The starting design is an 80-residue minibinder modelled against a PadR family transcriptional regulator from Actinoplanes. All structures here are computed, and every stated effect on binding comes from a calculation rather than an experiment.

Target: MDTTQLLKGVLDLACLAALRDEDGYGYDILRRLRTAGLTEVGDASVYGTLRRLFNAGLLTTYVVPSDEGPHRKYYALNPAGRAELQRSGKVWHGFASTMDDLLRERETA

Starting design: SNNFGFSEEEMLNIVIDMALDAQTEAWERSGGGEISEEDREAILSLAEDVRYYYRRYPESLPEDSRRSLESIREFFRRYL

The two are predicted to dock like this:
Amino acid sequence: MDTTQLLKGVLDLACLAALRDEDGYGYDILRRLRTAGLTEVGDASVYGTLRRLFNAGLLTTYVVPSDEGPHRKYYALNPAGRAELQRSGKVWHGFASTMDDLLRERETA
Amino acid sequence: SNNFGFSEEEMLNIVIDMALDAQTEAWERSGGGEISEEDREAILSLAEDVRYYYRRYPESLPEDSRRSLESIREFFRRYL
Repeated sequence: MDTTQLLKGVLDLACLAALRDEDGYGYDILRRLRTAGLTEVGDASVYGTLRRLFNAGLLTTYVVPSDEGPHRKYYALNPAGRAELQRSGKVWHGFASTMDDLLRERETA
Repeated sequence: SNNFGFSEEEMLNIVIDMALDAQTEAWERSGGGEISEEDREAILSLAEDVRYYYRRYPESLPEDSRRSLESIREFFRRYL
């Protein structure tokens, strides 16, 4: 099992978390995830996840117009997205704590 | 990628979003001047992907993707 397989279960949560403190366009979000250590995450996977979260009603989008160049499409958490981040974050912390306990090596006396 | 279960129709909209960001990044790096060869190659590669999926799923464009595609076409006309 590699990091990509692990990410399939948590990429929604990761993208919501990447938007917690600042709106971003798709490449911003990809960079934030990679900087946080998810260096194997694929471009299409992030962009597709953002579209899925938008379609689920968890994100809003807006376009920043440019007088001289092309536009950017930004994503932002809406109130439902913030609630889902909080809910899913708690589920993850419980799951991660359980996995850490299961994986803990025991020293023998 | 299809690792995360996106249909080919969904991939059309995904590659349009990627192309929009790639052209905007390239334009910003250029300062409004000439697009670098590296950025040009990246944008053209994404544009080929857009053409591939568009030919197969031309009726799959929601309004945001249609607007993005219009922006991509205008960028090509002006800078590539």

The binder lays its first helix across the target. Its I14 and M18 rest on the target helix bearing A44 and Y47, while D21 hydrogen-bonds to Y47 and to the backbone of G26 and Y27. Farther along, binder residues Q23, T24 and W27 meet the target loop from E68 to H71. The binder's D17 and D64 pair with the target's R51 and K73, and its N-terminal loop supplies F4 and F6. Each variant is built on, and compared with, the best design so far, called the working design.

## Variant 1: F4N

F4N is predicted to be tolerated. The phenylalanine lies against the target's L7, K8, L11 and S45, whereas asparagine only grazes A44. This hydrophobic contact apparently contributes little, but the swap is not kept.

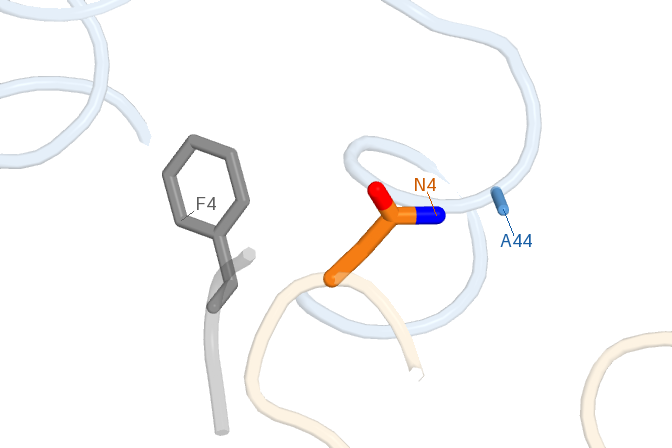
F4N near target A44, with the old binder overlaid on the new pose, the old side chain gray, the new one orange and target residues blue. The close-ups each come from a single predicted structure, whose polar contacts are dashed; a bond that most other predictions lack is treated as absent in the text.

## Variant 2: L20M, E25S, F75I

With L20M, E25S and F75I together, predicted affinity falls. M20 settles against target H71, but S25 keeps only a hydrogen bond to R72, giving up glutamate's contacts with Y25, Y27 and R31. I75 leaves target P70, and the binder's Q23 and W27 lose contacts with the same loop. That loosening may matter, though no single swap can be blamed.

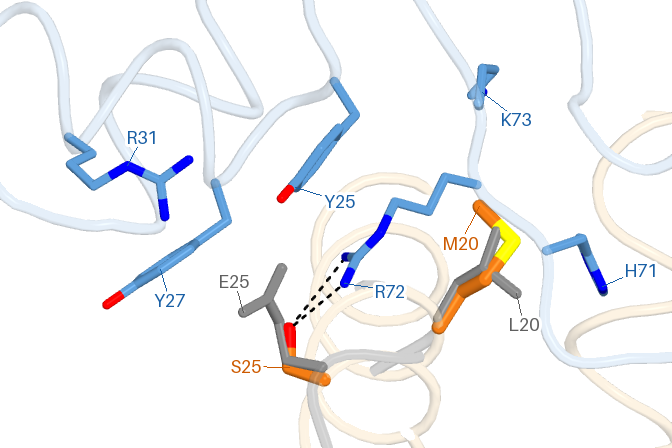
E25S and L20M with target Y25, Y27, R31, H71, R72 and K73.

## Variant 3: R67E

R67E leaves predicted affinity essentially unchanged. The arginine has no stable partner in this model, and glutamate merely brushes the target's V63 and H71. Binder E10 gains a salt bridge to target R52 without evident benefit, and R67 stays.

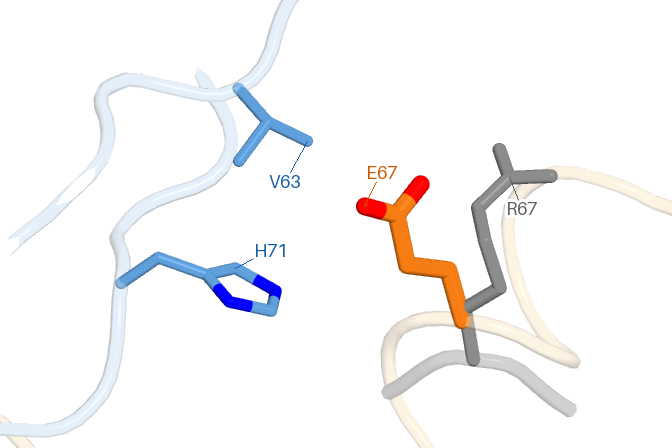
R67E beside target V63 and H71.

## Variant 4: F6Q, T24W, F75L

The combination of F6Q, T24W and F75L is predicted to bind far worse. Q6 abandons the ring's packing on target G48 and R52, and L75 loses P70. W24 spreads over the target's Y25, P70 and R72, but threonine's hydrogen bond to the H71 backbone disappears, as does binder E28's salt bridge to R72. Either the lost phenylalanines or the bulky tryptophan could be responsible.

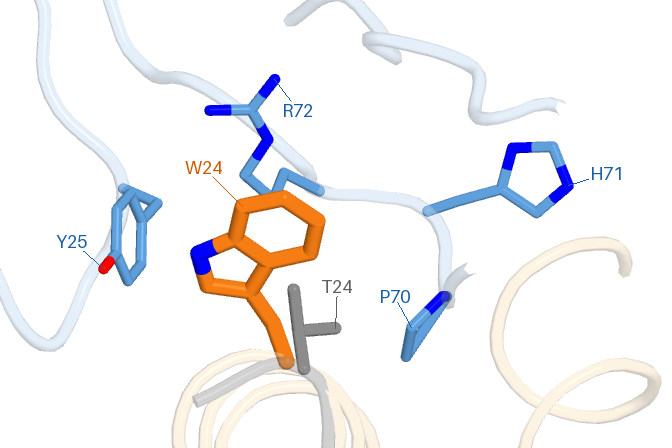
T24W among target Y25, P70, H71 and R72.

## Variant 5: P62A

P62A is computed to be favorable and enters the working design. Proline and alanine alike only skim target R51, and binder E25 loses its packing on Y25, so the contacts do not explain the gain. Removing proline's backbone constraint might help the loop position nearby D64.

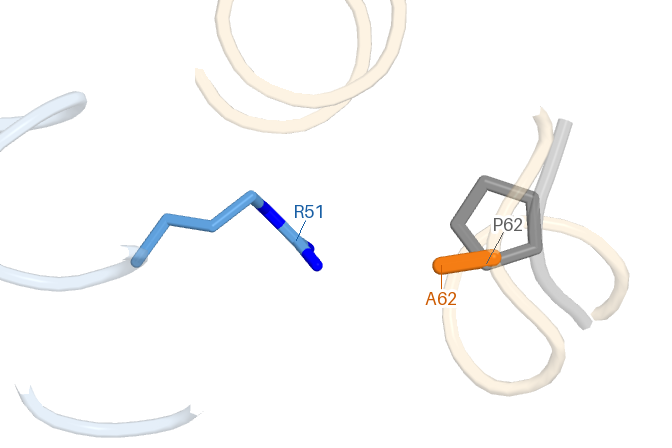
P62A near target R51.

## Variant 6: E28D

Predicted affinity holds steady with E28D. Aspartate is one carbon shorter than glutamate yet still forms the salt bridge to target R72, suggesting some latitude in length. The working design retains E28.

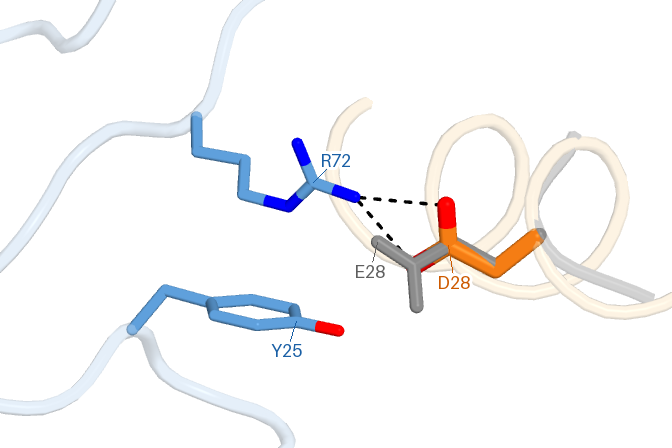
E28D with target Y25 and R72.

## Variant 7: E28Q

E28Q is predicted to make little difference and is not adopted. The neutral amide trades the salt bridge to target R72 for a hydrogen bond to Y25. The charge seems dispensable, perhaps because water competes for the ion pair or the new bond compensates.

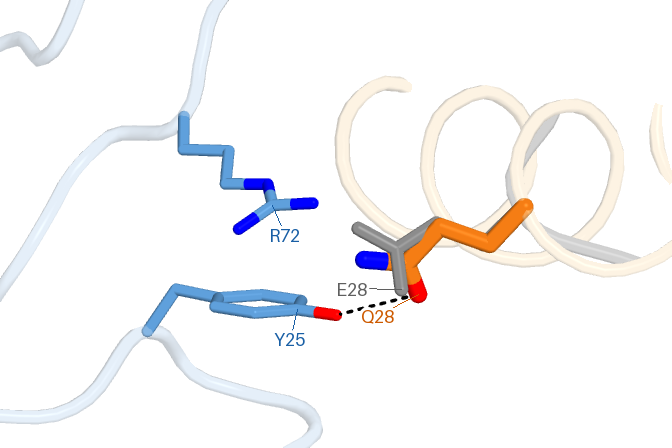
E28Q with target Y25 and R72.

## Variant 8: N3Q, D21I, S71Y

N3Q, D21I and S71Y together are predicted to be severely damaging. Q3 gains packing on target K8, and Y71 covers V63 and H71 at the expense of serine's hydrogen bond to the H71 backbone. I21 still fits against the target's G26, Y27 and Y47, but cannot hydrogen-bond as aspartate does. Covering those polar groups without a partner is a plausible cause, although the swap is not tested alone.

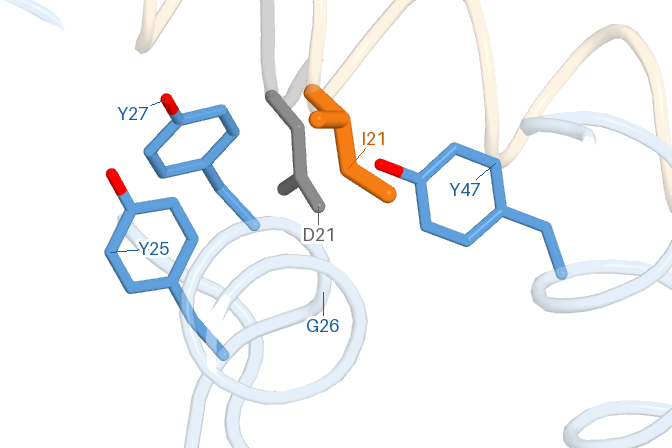
D21I against target Y25, G26, Y27 and Y47.

## Variant 9: L20F

L20F lowers predicted affinity. Leucine hardly reaches the target's H71 and K73, while phenylalanine presses against H71 and R72. The added contact brings no reward, possibly because a rigid ring crowds this polar stretch.

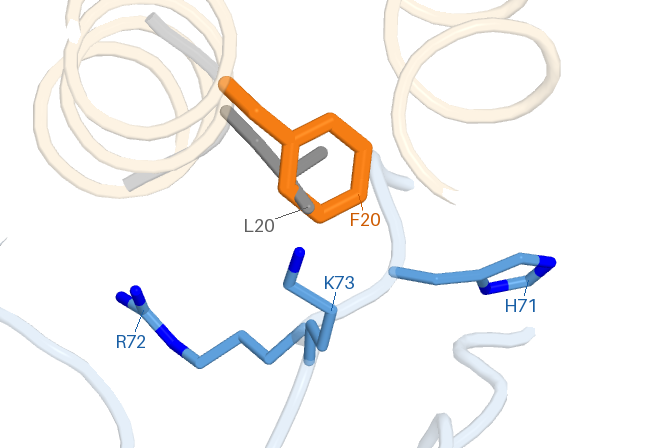
L20F beside target H71, R72 and K73.

## Variant 10: F6Y, M18I, S68P

A variant carrying F6Y, M18I and S68P is predicted to bind worse. Y6 stays on target G48 and adds hydrogen bonds to R52 and the T49 backbone, while the branched I18 shifts from A44 to D43, keeping Y47. P68 loses serine's faint contact with target K73 and places a proline within the binder's third helix. Distortion of that helix could outweigh the new bonds, but the effects cannot be separated.

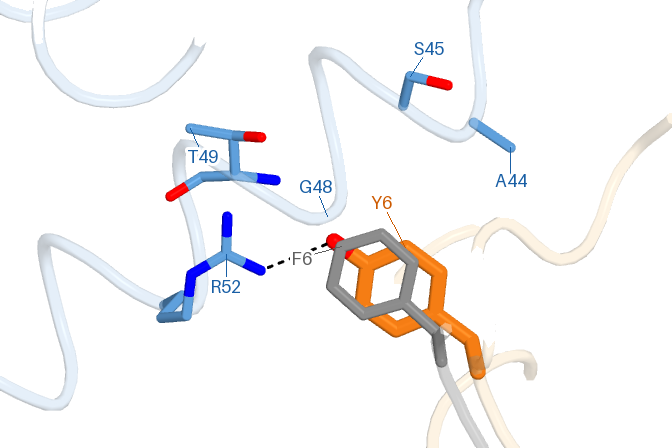
F6Y with target A44, S45, G48, T49 and R52.

## Variant 11: F6Q, Q23M, E25W

The set F6Q, Q23M and E25W is computed to be unfavorable. M23 preserves packing on target P70, and W25 reproduces glutamate's contacts with Y25 and Y27. The clearest loss is at Q6, which leaves R52 and only grazes G48. As in variant 4, this hints that the binder's F6 is useful, without isolating it.

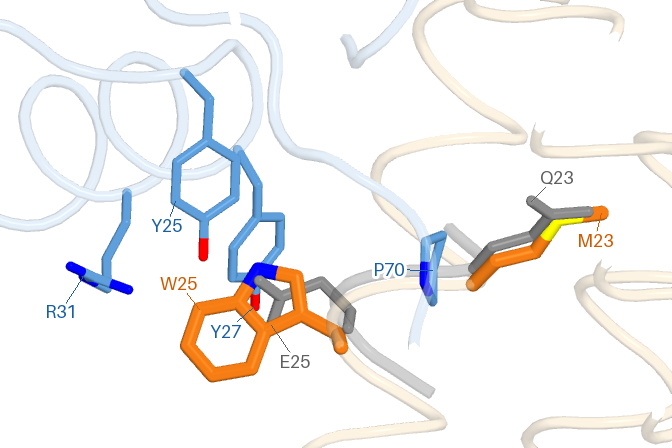
E25W and Q23M with target Y25, Y27, R31 and P70.

## Variant 12: D17N

Predicted affinity falls with D17N. Asparagine keeps the packing on target Y47 and the hydrogen bond to Y75, but loses the salt bridges to R51 and K73. Because the side chains are nearly identical in shape, the negative charge is probably what matters.

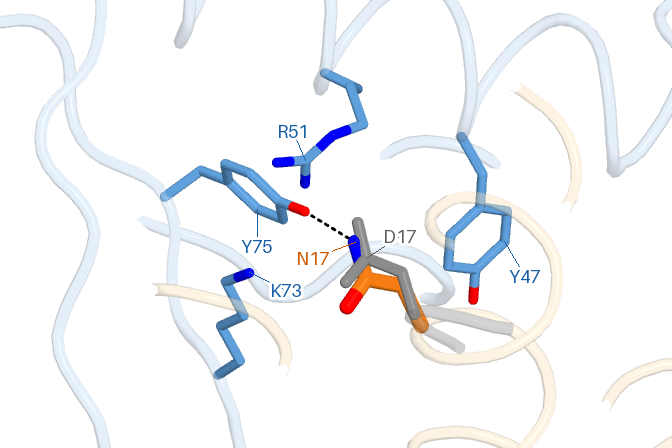
D17N among target Y47, R51, K73 and Y75.

## Variant 13: E25D

E25D is computed to be neutral. The shorter acid leaves the target's Y25 and Y27 and pairs with R72, as binder D21 now also does. One set of interactions appears to substitute for the other, and E25 is retained.

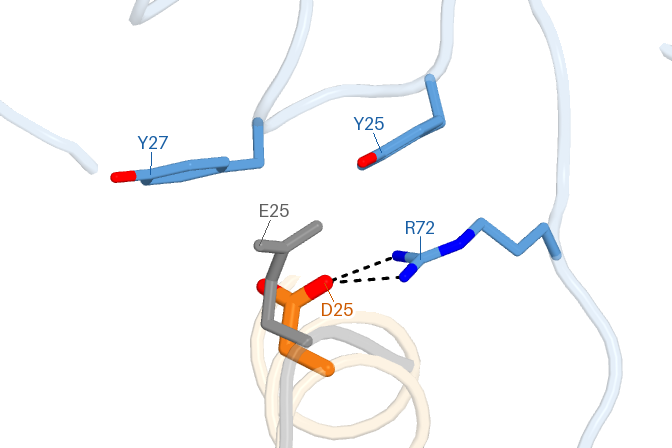
E25D with target Y25, Y27 and R72.

## Variant 14: F4N, T24Y, E28D

With F4N, T24Y and E28D, predicted affinity rises, and all three swaps join P62A in the working design. N4 relinquishes the hydrophobic patch around target L7 and L11, and D28 has no lasting contact. Y24 keeps threonine's packing on the target's Y25 and R72, extends to P70 and hydrogen-bonds to R72. Since F4N and E28D were each neutral alone in earlier backgrounds, the tyrosine is the likeliest source of the gain.

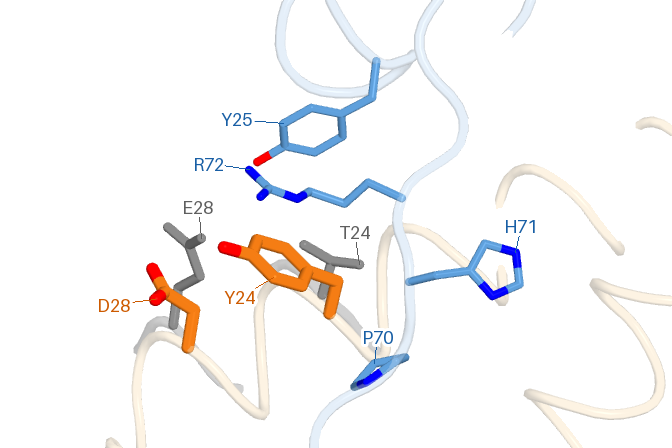
T24Y and E28D with target Y25, P70, H71 and R72.

## Variant 15: Y24N

Y24N is predicted to bind worse. Asparagine still contacts the target's P70 and R72 and even adds a hydrogen bond to the H71 backbone, but it no longer reaches Y25. Binder R67 and R78 also lose their hold on the target loop. This single swap supports a contribution from tyrosine's ring, though variant 4 cautions against assuming that any aromatic will serve.

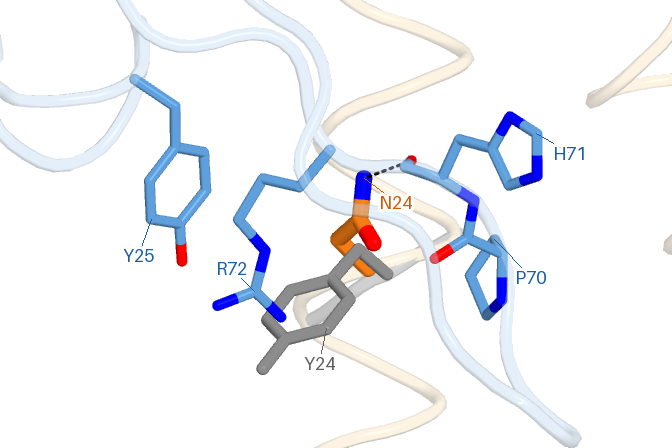
Y24N with target Y25, P70, H71 and R72.

## Variant 16: S65M

S65M is predicted to be tolerated. Serine scarcely meets target R51, whereas methionine lies along both R51 and K73. Meanwhile the binder's N13 and D17 lose their interactions with R51, so the new packing may simply displace existing contacts. S65 stays.

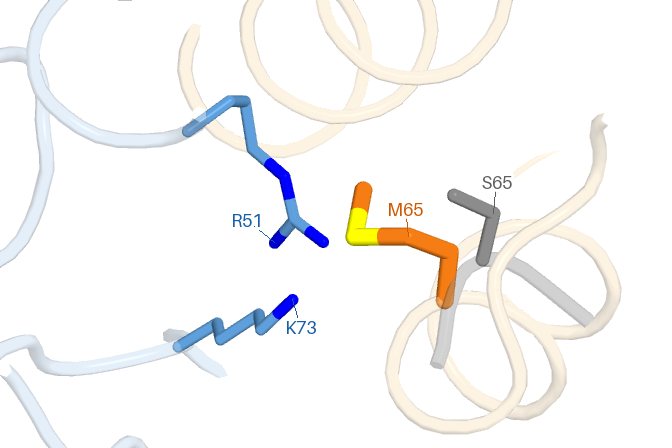
S65M against target R51 and K73.

## Variant 17: I72A

I72A has no appreciable effect on predicted affinity. Neither side chain makes lasting contact with the target, which fits a position outside the interface. The working design keeps its isoleucine.

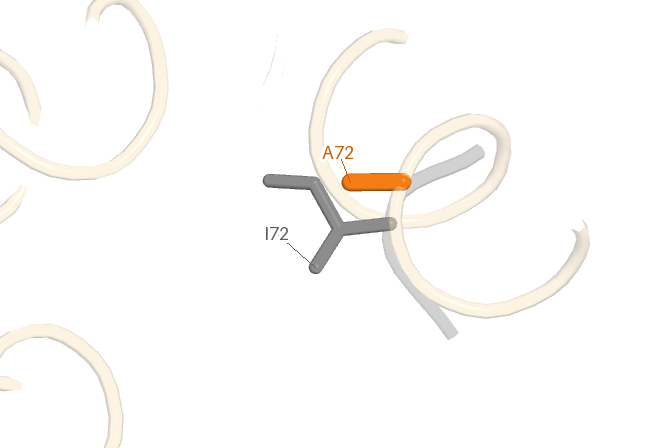
I72A, with no target residue near enough to be drawn.

## Variant 18: Q23N, D64N, S65M

Combining Q23N, D64N and S65M is predicted to be damaging. N23 remains on target P70, and M65 only brushes R51 and K73. N64 forfeits aspartate's salt bridges to those same residues. With S65M neutral alone, the lost charge is a reasonable suspect, echoing D17N, although Q23N may contribute.

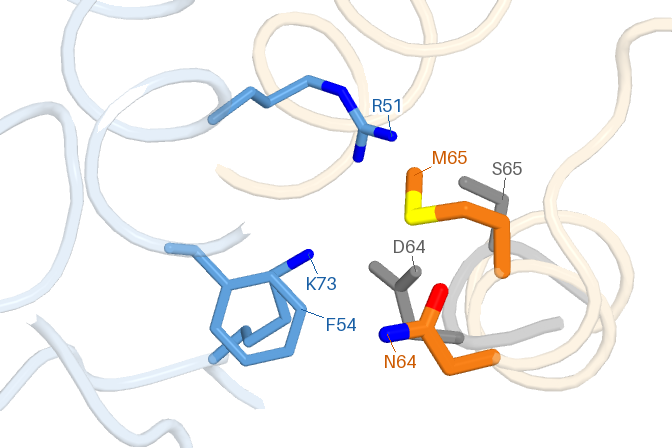
D64N and S65M with target R51, F54 and K73.

## Variant 19: Q23K

Q23K is computed to be unfavorable. Lysine rests on target P70 just as glutamine does, and the only contact lost is between binder M18 and target D43. The contacts offer little explanation, but added positive charge may be unwelcome near the target's R72 and K73.

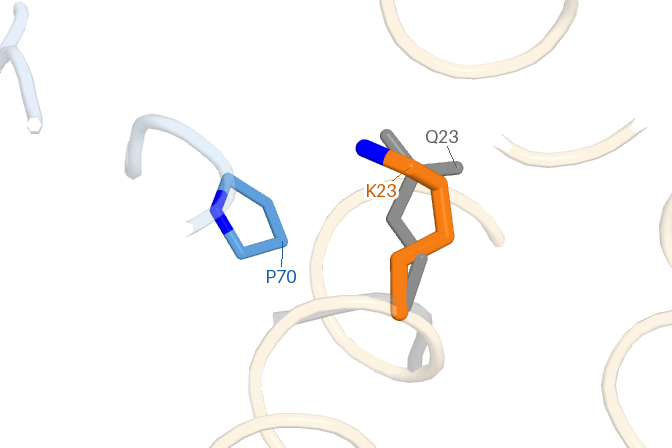
Q23K beside target P70.

## The resulting design

The best design overall is variant 14, carrying F4N, T24Y, E28D and P62A. It is predicted to bind far better than the starting design, and its interface is modelled with confidence.

Final design: SNNNGFSEEEMLNIVIDMALDAQYEAWDRSGGGEISEEDREAILSLAEDVRYYYRRYPESLAEDSRRSLESIREFFRRYL

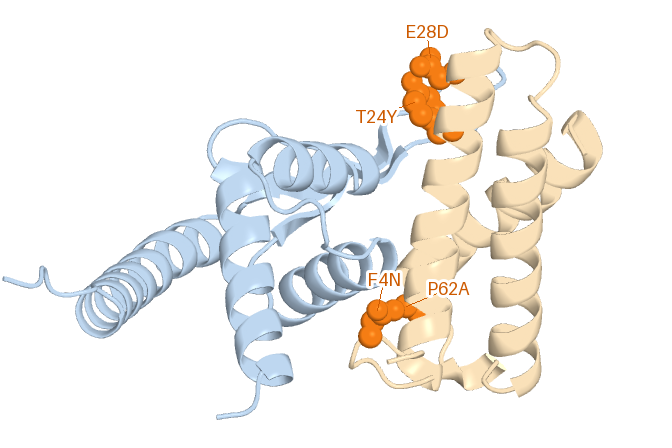
The whole final complex, with the target pale blue, the binder pale orange and side chains that differ from the start as orange spheres.

The predictions favor a binder that presents acidic side chains to the target's R51 and K73. The evidence is direct for binder D17 and suggestive for D64. They also favor tyrosine at binder position 24, spanning the target's Y25, P70 and R72, and alanine over proline at 62, for reasons that remain unclear.

Binder D21 seems worth keeping as a hydrogen-bonding partner for target Y47 and the G26 and Y27 backbone. So do the hydrophobic F6, I14 and M18 along the target helix from A44 to R52, and W27 and F75 against the loop around P70. Support for these comes only from combined swaps or modelled contacts. Binder positions 4, 25, 28, 65, 67 and 72 accept the single swaps tried with little predicted change.

The changes to avoid are neutralizing D17, placing phenylalanine at 20 or lysine at 23, and shrinking Y24 to asparagine. Extra contact alone does not reliably raise predicted affinity. This target appears to reward complementary charge at its basic patch and a well-fitted ring beside its loop.